# Reshaping a minibinder on the surface of CutA

The surface this minibinder covers runs from a group of helices and their flanking loops to an aromatic patch on nearby strands. It belongs to the cation tolerance protein CutA from unclassified Deltaproteobacteria.

Target sequence: MDGHIVVFTTVTDIDAAVELADAVVNEGLAACCNIVPGLRSIYIWKGERYDEDEVLCIMKTRAGLFEELKARILQLHSYEVPEVIAVDIKAGHVDYLNWVDSATGLKKS

Starting binder, 89 residues: RSKERPPETPEQAALRAERNAIRAALQAEIRAFFEARGAEISGYSSEGLIRLTDKDGNENSAIFDRDGELVSERGDLEALERIARKHLR

A model of the two together, with the target as the first chain:
């Protein structure tokens, strides 16, 4: 029995986020993708400090699809080392989680 | 952008295009094999993703990276690997 996960990735701008969201939703890899602009990212990369605007993508999907979703995000992503991380959904409204299953192509017999 | 992937040289781009042409043929044969057995597409990208659900609800998939290499597969692995071998020569 697969659980459900929330997957996060960060992209450069809204257009990149929309392209990624359209792909993963239309291809059944995520039930939905929330696009949250206004992210301010502070980090050190290859020895330099940065402070940049980014866009957060929040996806919900079946845990068993993580590798497929990650592979697709990596195809689309422009970063050398993209953020693609997941957390387990410990509890959720059952009708919503059933919708996540159906939206990602799970057939129940 | 500080984290952006470096641009490809023309030689790197040509090699990636050649590998992706082979990947496209492999992806098409995977589709044909499973659709002939009653499966239906549940996800598809010409950039290297195919997901199929068979008549019993079993999921099959193959996902390729930017360089055309198979990096994720699910379902009938013997069939997927047999098809892939036909394209590795």
């Amino acid at each position: 029995m697969d659980g459900h996960i929330v997957v996060f990735t960060t992209v450069t701008d809204i257009d990149a986020a929309v392209e990624l969201a359209d792909a993963v939703v239309n291809e059944g890899l995520a039930a939905c993708c929330n696009i949250v602009p206004g992210l301010r990212s502070i980090y050190i990369w290859k020895g330099e400090r940065y402070d940049e605007d980014e866009v957060l993508c929040i996806m919900k999907t079946r845990a068993g699809l993580f590798e497929e979703l990650k592979a697709r995000i990596l195809q689309l992503h422009s970063y050398e080392v993209p953020e693609v991380i997941a957390v387990d959904i410990k509890a959720g409204h059952v009708d919503y989680l059933n919708w996540v299953d159906s939206a990602t192509g799970l057939k129940k017999s | 952008r500080s984290k952006e992937r470096p641009p490809e040289t023309p030689e790197q781009a040509a090699l990636r295009a050649e590998r992706n042409a082979i990947r496209a043929a492999l992806q098409a044969e995977i589709r044909a094999f499973f659709e002939a057995r009653g499966a239906e597409i549940s996800g598809y990208s010409s950039e290297g993703l195919i997901r199929l659900t068979d008549k019993d609800g079993n999921e099959n998939s193959a996902i390729f990276d930017r360089d055309g290499e198979l990096v994720s597969e699910r379902g009938d692995l013997e069939a997927l690997e047999r098809i892939a071998r036909k394209h590795l020569r």

Structures and outcomes alike are computed, so every verdict comes from modelling and none from an experiment. Each variant makes substitutions in the binder and is compared with the best design so far.

## E4A/S61G/V71Q

What happens if E4A and S61G trim two polar side chains, while V71Q adds an amide?

Prediction: Predicted binding is greatly reduced. Binder E4 and S61 originally hydrogen-bond to target S78 and E68, respectively, while V71 grazes target A71. The variant cannot be placed reliably, so lost hydrogen bonds are only a plausible cause.

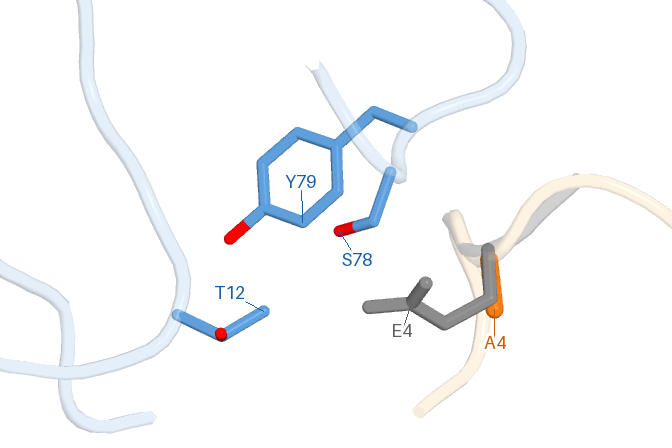
E4A beside target S78 and Y79, with the old side chain gray, the new one orange and target residues blue. In every panel, a dashed line is a polar contact in that particular model; the text counts only contacts that most of the models share.

## R51W/G57Y

How do two aromatic rings, R51W/G57Y, fare on the second and third strands?

Prediction: This is a much poorer predicted binder, with no dependable pose. Binder R51 hydrogen-bonds to the backbone of target E27, G28 and T104, a network tryptophan probably cannot reproduce. G57 only brushes target K107, though its replacement may also matter.

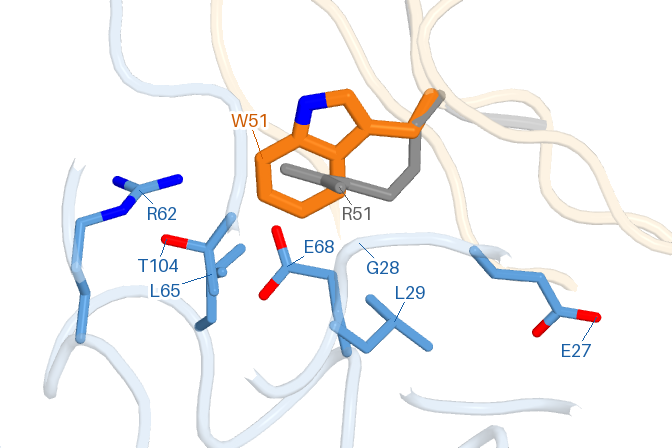
R51W, overlaid on the earlier pose, near target E27, G28 and T104.

## G43N/R51Y

What about R51Y, paired with G43N on the first strand?

Prediction: Predicted binding falls sharply, and the placement is uncertain. Tyrosine lacks arginine's several donors for the target backbone. Replacing flexible G43, which skims target E27, could contribute too.

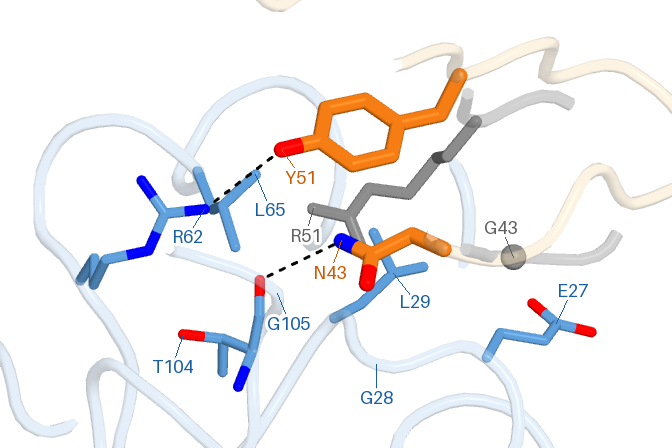
G43N/R51Y near target E27, G28, L29 and T104.

## K3L/R66Y/R74T

What does removing three positive charges through K3L/R66Y/R74T do?

Prediction: It greatly reduces predicted binding. Binder K3 and R74 form salt bridges with target E54 and E68, and R66 rests against target Q75. No clear complex emerges, but neutral replacements cannot keep those charge pairs.

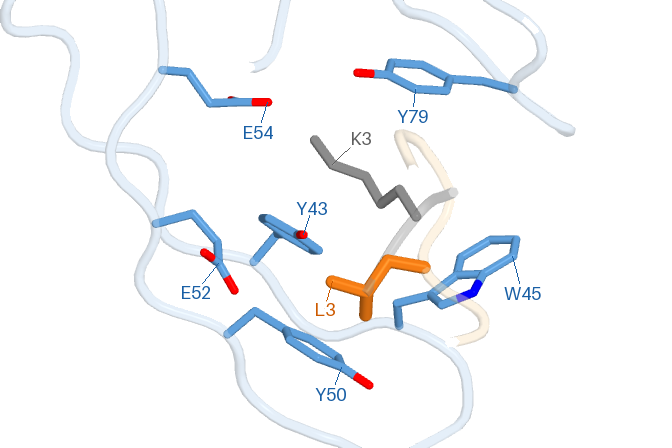
K3L among target Y43, W45, E54 and Y79.

## G48Y/I63V

Suppose G48Y adds a ring to the second strand while I63V shortens a side chain on the third?

Prediction: The variant is a far poorer predicted binder, and its position is unresolved. Binder G48 hydrogen-bonds through its backbone to target Q75, and I63 lies against target E68 and A71. The ring may disturb that close backbone approach.

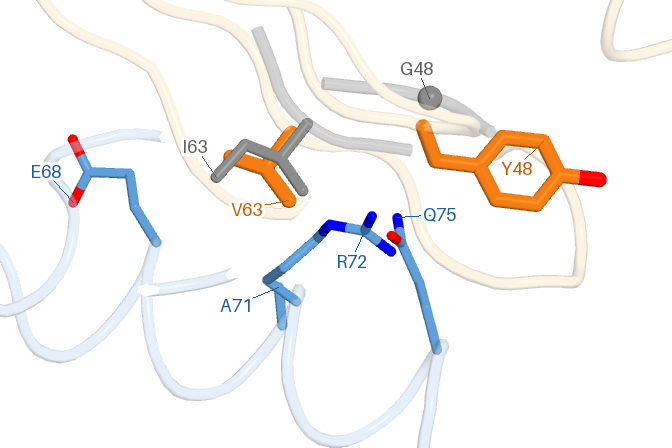
G48Y/I63V beside target E68, A71 and Q75.

## R19K/S42L/Y44R

How does R19K in the first helix combine with S42L/Y44R on the first strand?

Prediction: Predicted binding is much reduced. Binder R19 has no consistent target contact, and S42 and Y44 only skim the region around target E27. These contacts do not explain the loss, and the new arrangement is uncertain.

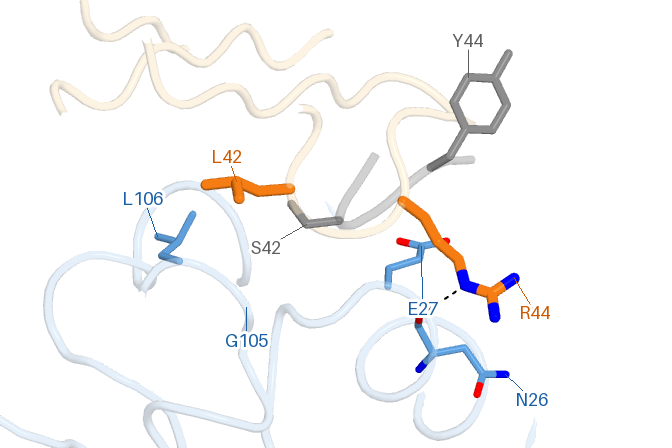
S42L/Y44R near target N26, E27 and G105.

## S2Q/K3I/I63Y

What follows from S2Q/K3I in the N-terminal loop, together with I63Y?

Prediction: A large drop in predicted binding follows, with no trustworthy pose. Binder S2 hydrogen-bonds to target Y43, W45 and E52. K3 lies against target Y43, W45 and Y79 while pairing with E54, and isoleucine offers hydrocarbon without that charge. Tyrosine at 63 might also crowd the target helix.

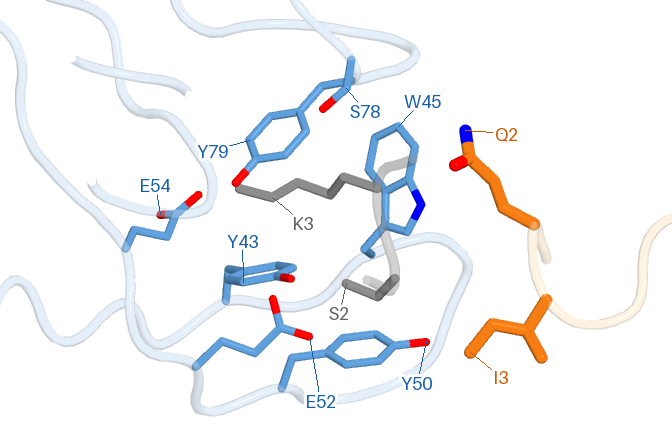
S2Q/K3I, overlaid on the earlier pose, near target Y43, W45, E52 and E54.

## S42L/T53V/I63V

What if S42L/T53V replaces two hydroxyl-bearing strand residues with aliphatic ones, alongside I63V?

Prediction: Predicted binding is improved, and all three substitutions are carried forward. Binder V53 keeps the contact with target K107, V63 keeps those with E68 and A71, and L42 stays peripheral. Binder E47 gains a backbone hydrogen bond to target Q75, while R1 loses one to target T12. No single substitution can be credited, but S42L and I63V are evidently tolerated here, casting suspicion on their earlier partners.

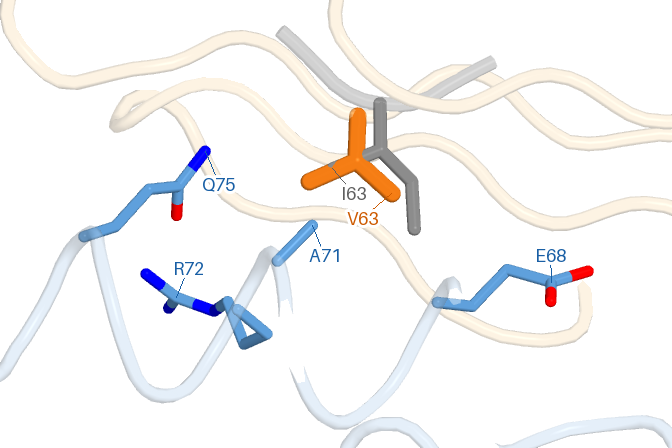
I63V beside target E68, A71, R72 and Q75.

## K3P/R5L/S72V

How does the design respond to K3P/R5L in the loop and S72V on the fourth strand?

Prediction: It becomes a much poorer predicted binder and cannot be positioned with confidence. Proline cannot keep K3's salt bridge to target E54, nor leucine R5's side-chain hydrogen bond to the target H77 backbone. Binder S72 has only glancing contacts beforehand.

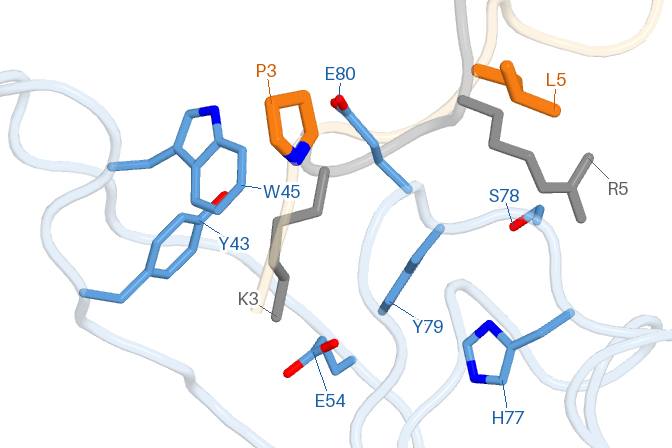
K3P/R5L near target W45, E54, H77 and S78.

## G43Y/R51N

What if the ring goes at 43 and the amide at 51, giving G43Y/R51N?

Prediction: Predicted binding is heavily reduced, leaving the pose in doubt. Asparagine is probably too short to span the backbone of target E27, G28 and T104. Three different replacements now point to binder R51, though none is tested alone.

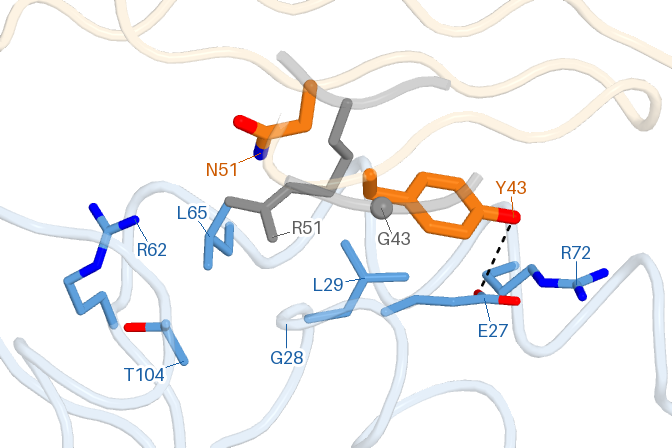
G43Y/R51N near target E27, G28 and T104.

## Y44E/S72V

What comes of adding an acid with Y44E and a branched hydrocarbon with S72V?

Prediction: The result is a better predicted binder and becomes the best design so far. Where binder S72 only brushes the helix, V72 packs against target E67 and E68, plausibly using their side-chain carbons. Position 44 remains marginal beside target E27. The added packing is a reasonable explanation, although Y44E may contribute.

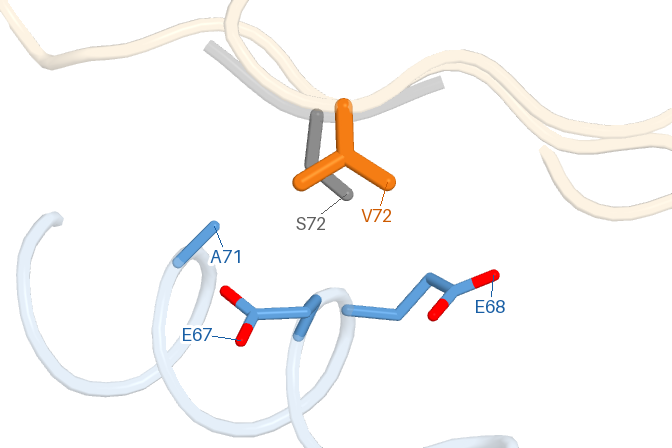
S72V beside target E67, E68 and A71.

## R5Y/S45N

How do R5Y in the loop and S45N on the first strand perform?

Prediction: Predicted binding drops steeply. Binder R5's side chain hydrogen-bonds to the target H77 backbone, and S45 to target R72. Both replacements can form hydrogen bonds but may have unsuitable geometry; there is no reliable structure to check.

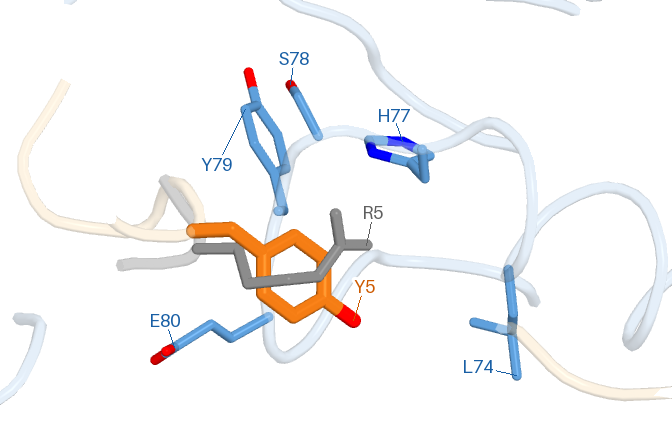
R5Y near target H77, S78 and Y79.

## R5Y/E47H

And if R5Y comes with E47H, in the loop between the first two strands?

Prediction: This too is a far poorer predicted binder, with no settled placement. Histidine removes the negative charge that pairs binder E47 with target R72. The shared R5Y could also account for both losses.

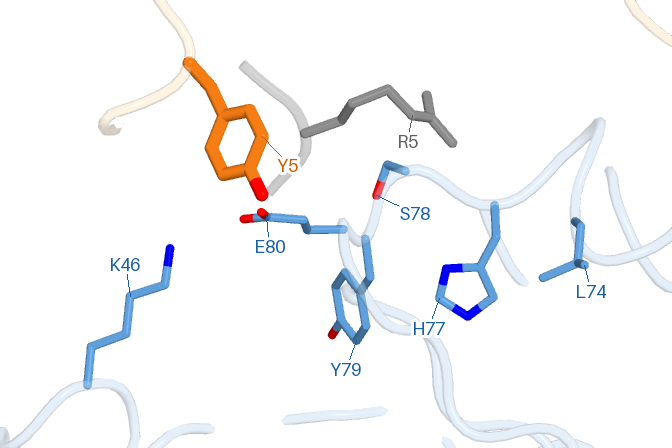
R5Y, overlaid on the earlier pose, near target H77, S78 and E80.

## K3P/G48Y/L49M

What does K3P do in company with G48Y/L49M on the second strand?

Prediction: Together they greatly reduce predicted binding. Binder P3 retains contact with target W45 and the backbone bond to E80, but loses Y43, Y79 and the E54 salt bridge. Y48 leans on target Q75 without glycine's hydrogen bond, and M49 loses target R72. Binder E47 also lets go of target R72 and Q75, and V53 of K107. New contacts from binder R1 apparently do not compensate.

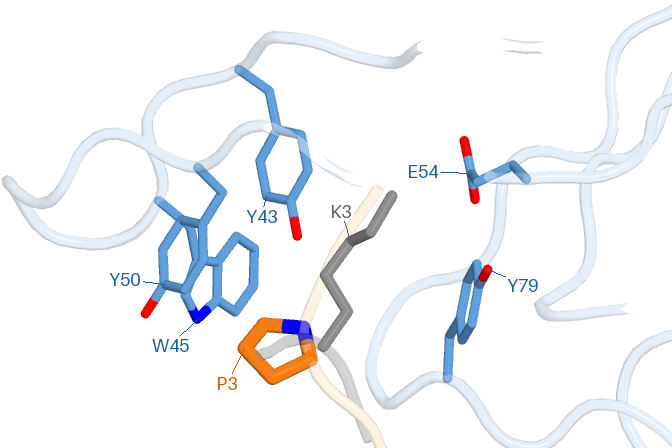
K3P among target Y43, W45, E54 and Y79.

## S2P/K3P/A62I

What about consecutive prolines, S2P/K3P, with A62I on the third strand?

Prediction: Predicted binding is reduced, though less severely. Binder P2 touches target W45 in place of serine's hydrogen bonds to Y43 and E52, and P3 keeps only the backbone bond to target E80. Position 62 makes no lasting contact either way, so the loop is the likelier cause.

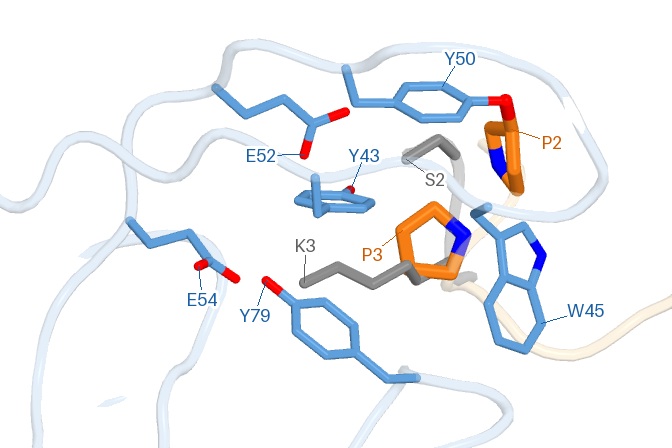
S2P/K3P near target Y43, W45, E52 and E54.

## S2L/R66L/V71F

How do three hydrophobic replacements, S2L/R66L/V71F, compare?

Prediction: They give a much poorer predicted binder whose docking is uncertain. Leucine lacks the hydroxyl that binder S2 offers target Y43 and E52. Changing R66 beside target Q75, or enlarging V71 near target A71, may add to the cost.

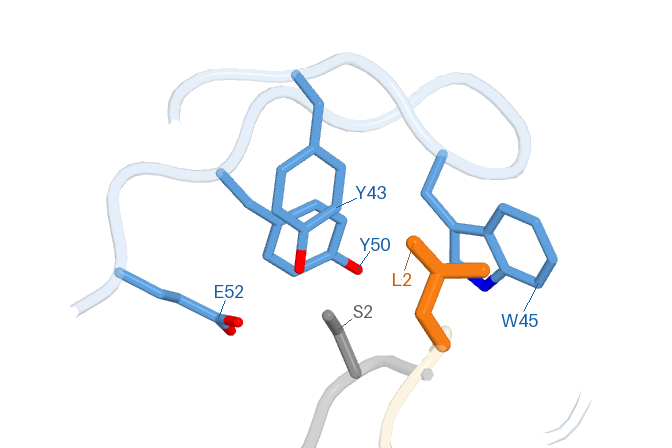
S2L, overlaid on the earlier pose, near target Y43, Y50 and E52.

## E4Q/R5L/E40I

What happens when E4Q/R5L/E40I neutralizes two loop charges and one on the first strand?

Prediction: Predicted binding is strongly reduced. Binder Q4 preserves the contacts with target S78 and Y79. L5 gains packing but loses the hydrogen bond to target H77. I40 gives up a salt bridge to target K107, which binder V53 also stops touching. Positions 5 and 40 therefore look more responsible than 4.

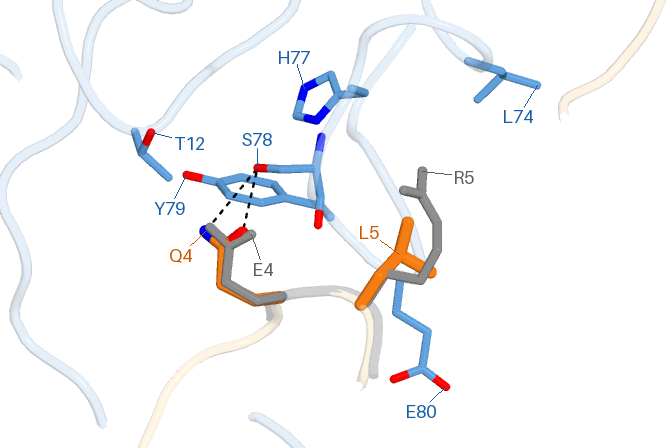
E4Q/R5L near target H77, S78, Y79 and E80.

## L42Y/G48N/L49M

Where does L42Y on the first strand lead, combined with G48N/L49M on the second?

Prediction: It leads to a far poorer predicted binder. Binder Y42 gains hydrogen bonds to the backbone of target S102 and G105, and N48 bonds to target Q75. However, binder S45, E47 and M49 all lose contact with target R72, which seems to outweigh the new bonds.

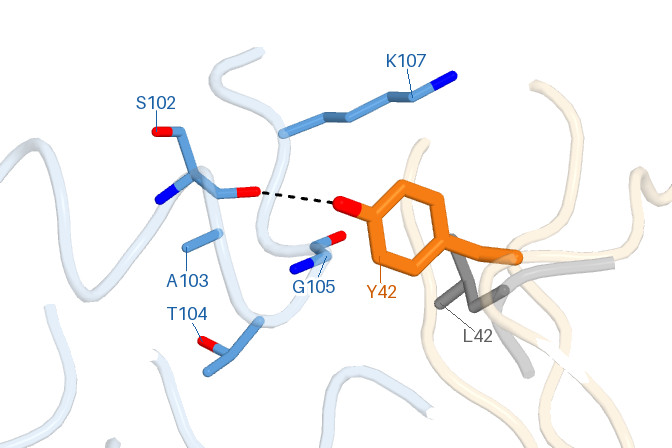
L42Y near target S102, T104 and G105.

## What CutA wants from a binder

The best design overall carries S42L/Y44E/T53V/I63V/S72V. It is a far better predicted binder than the start, with a confidently modelled interface.

Final sequence: RSKERPPETPEQAALRAERNAIRAALQAEIRAFFEARGAEILGESSEGLIRLVDKDGNENSAVFDRDGELVVERGDLEALERIARKHLR

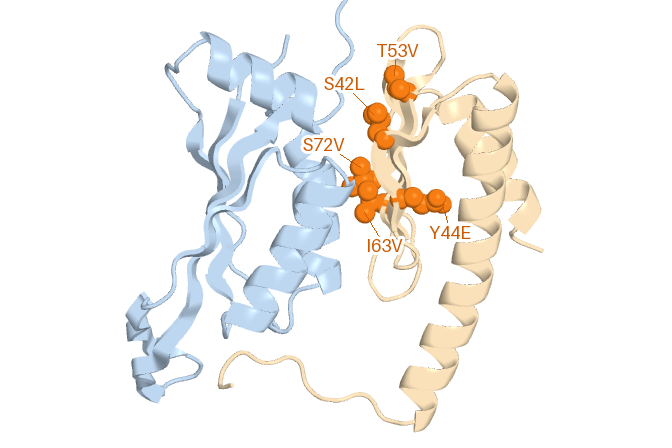
The final complex, with the target pale blue, the binder pale orange and side chains that differ from the start as orange spheres.

Because substitutions always come in groups, preferences at single positions are inferences. In the binder's N-terminal loop, the predictions favor a small hydroxyl at 2 for target Y43 and E52, lysine at 3 for the aromatic patch and E54, and arginine at 5 for the H77 backbone.

Across the binder's sheet, they favor S45, E47, G48 and L49 around target R72 and Q75, arginine at 51 for the target backbone, and an acid at 40 for target K107. Compact valines at 63 and 72 suit the helix around target E68, with binder S61 and R74 supplying its polar partners.

The predictions disfavor proline at 3, added bulk at 48, and trading charged contacts for hydrophobic ones. Above all, they favor modest packing adjustments that leave these polar networks in place.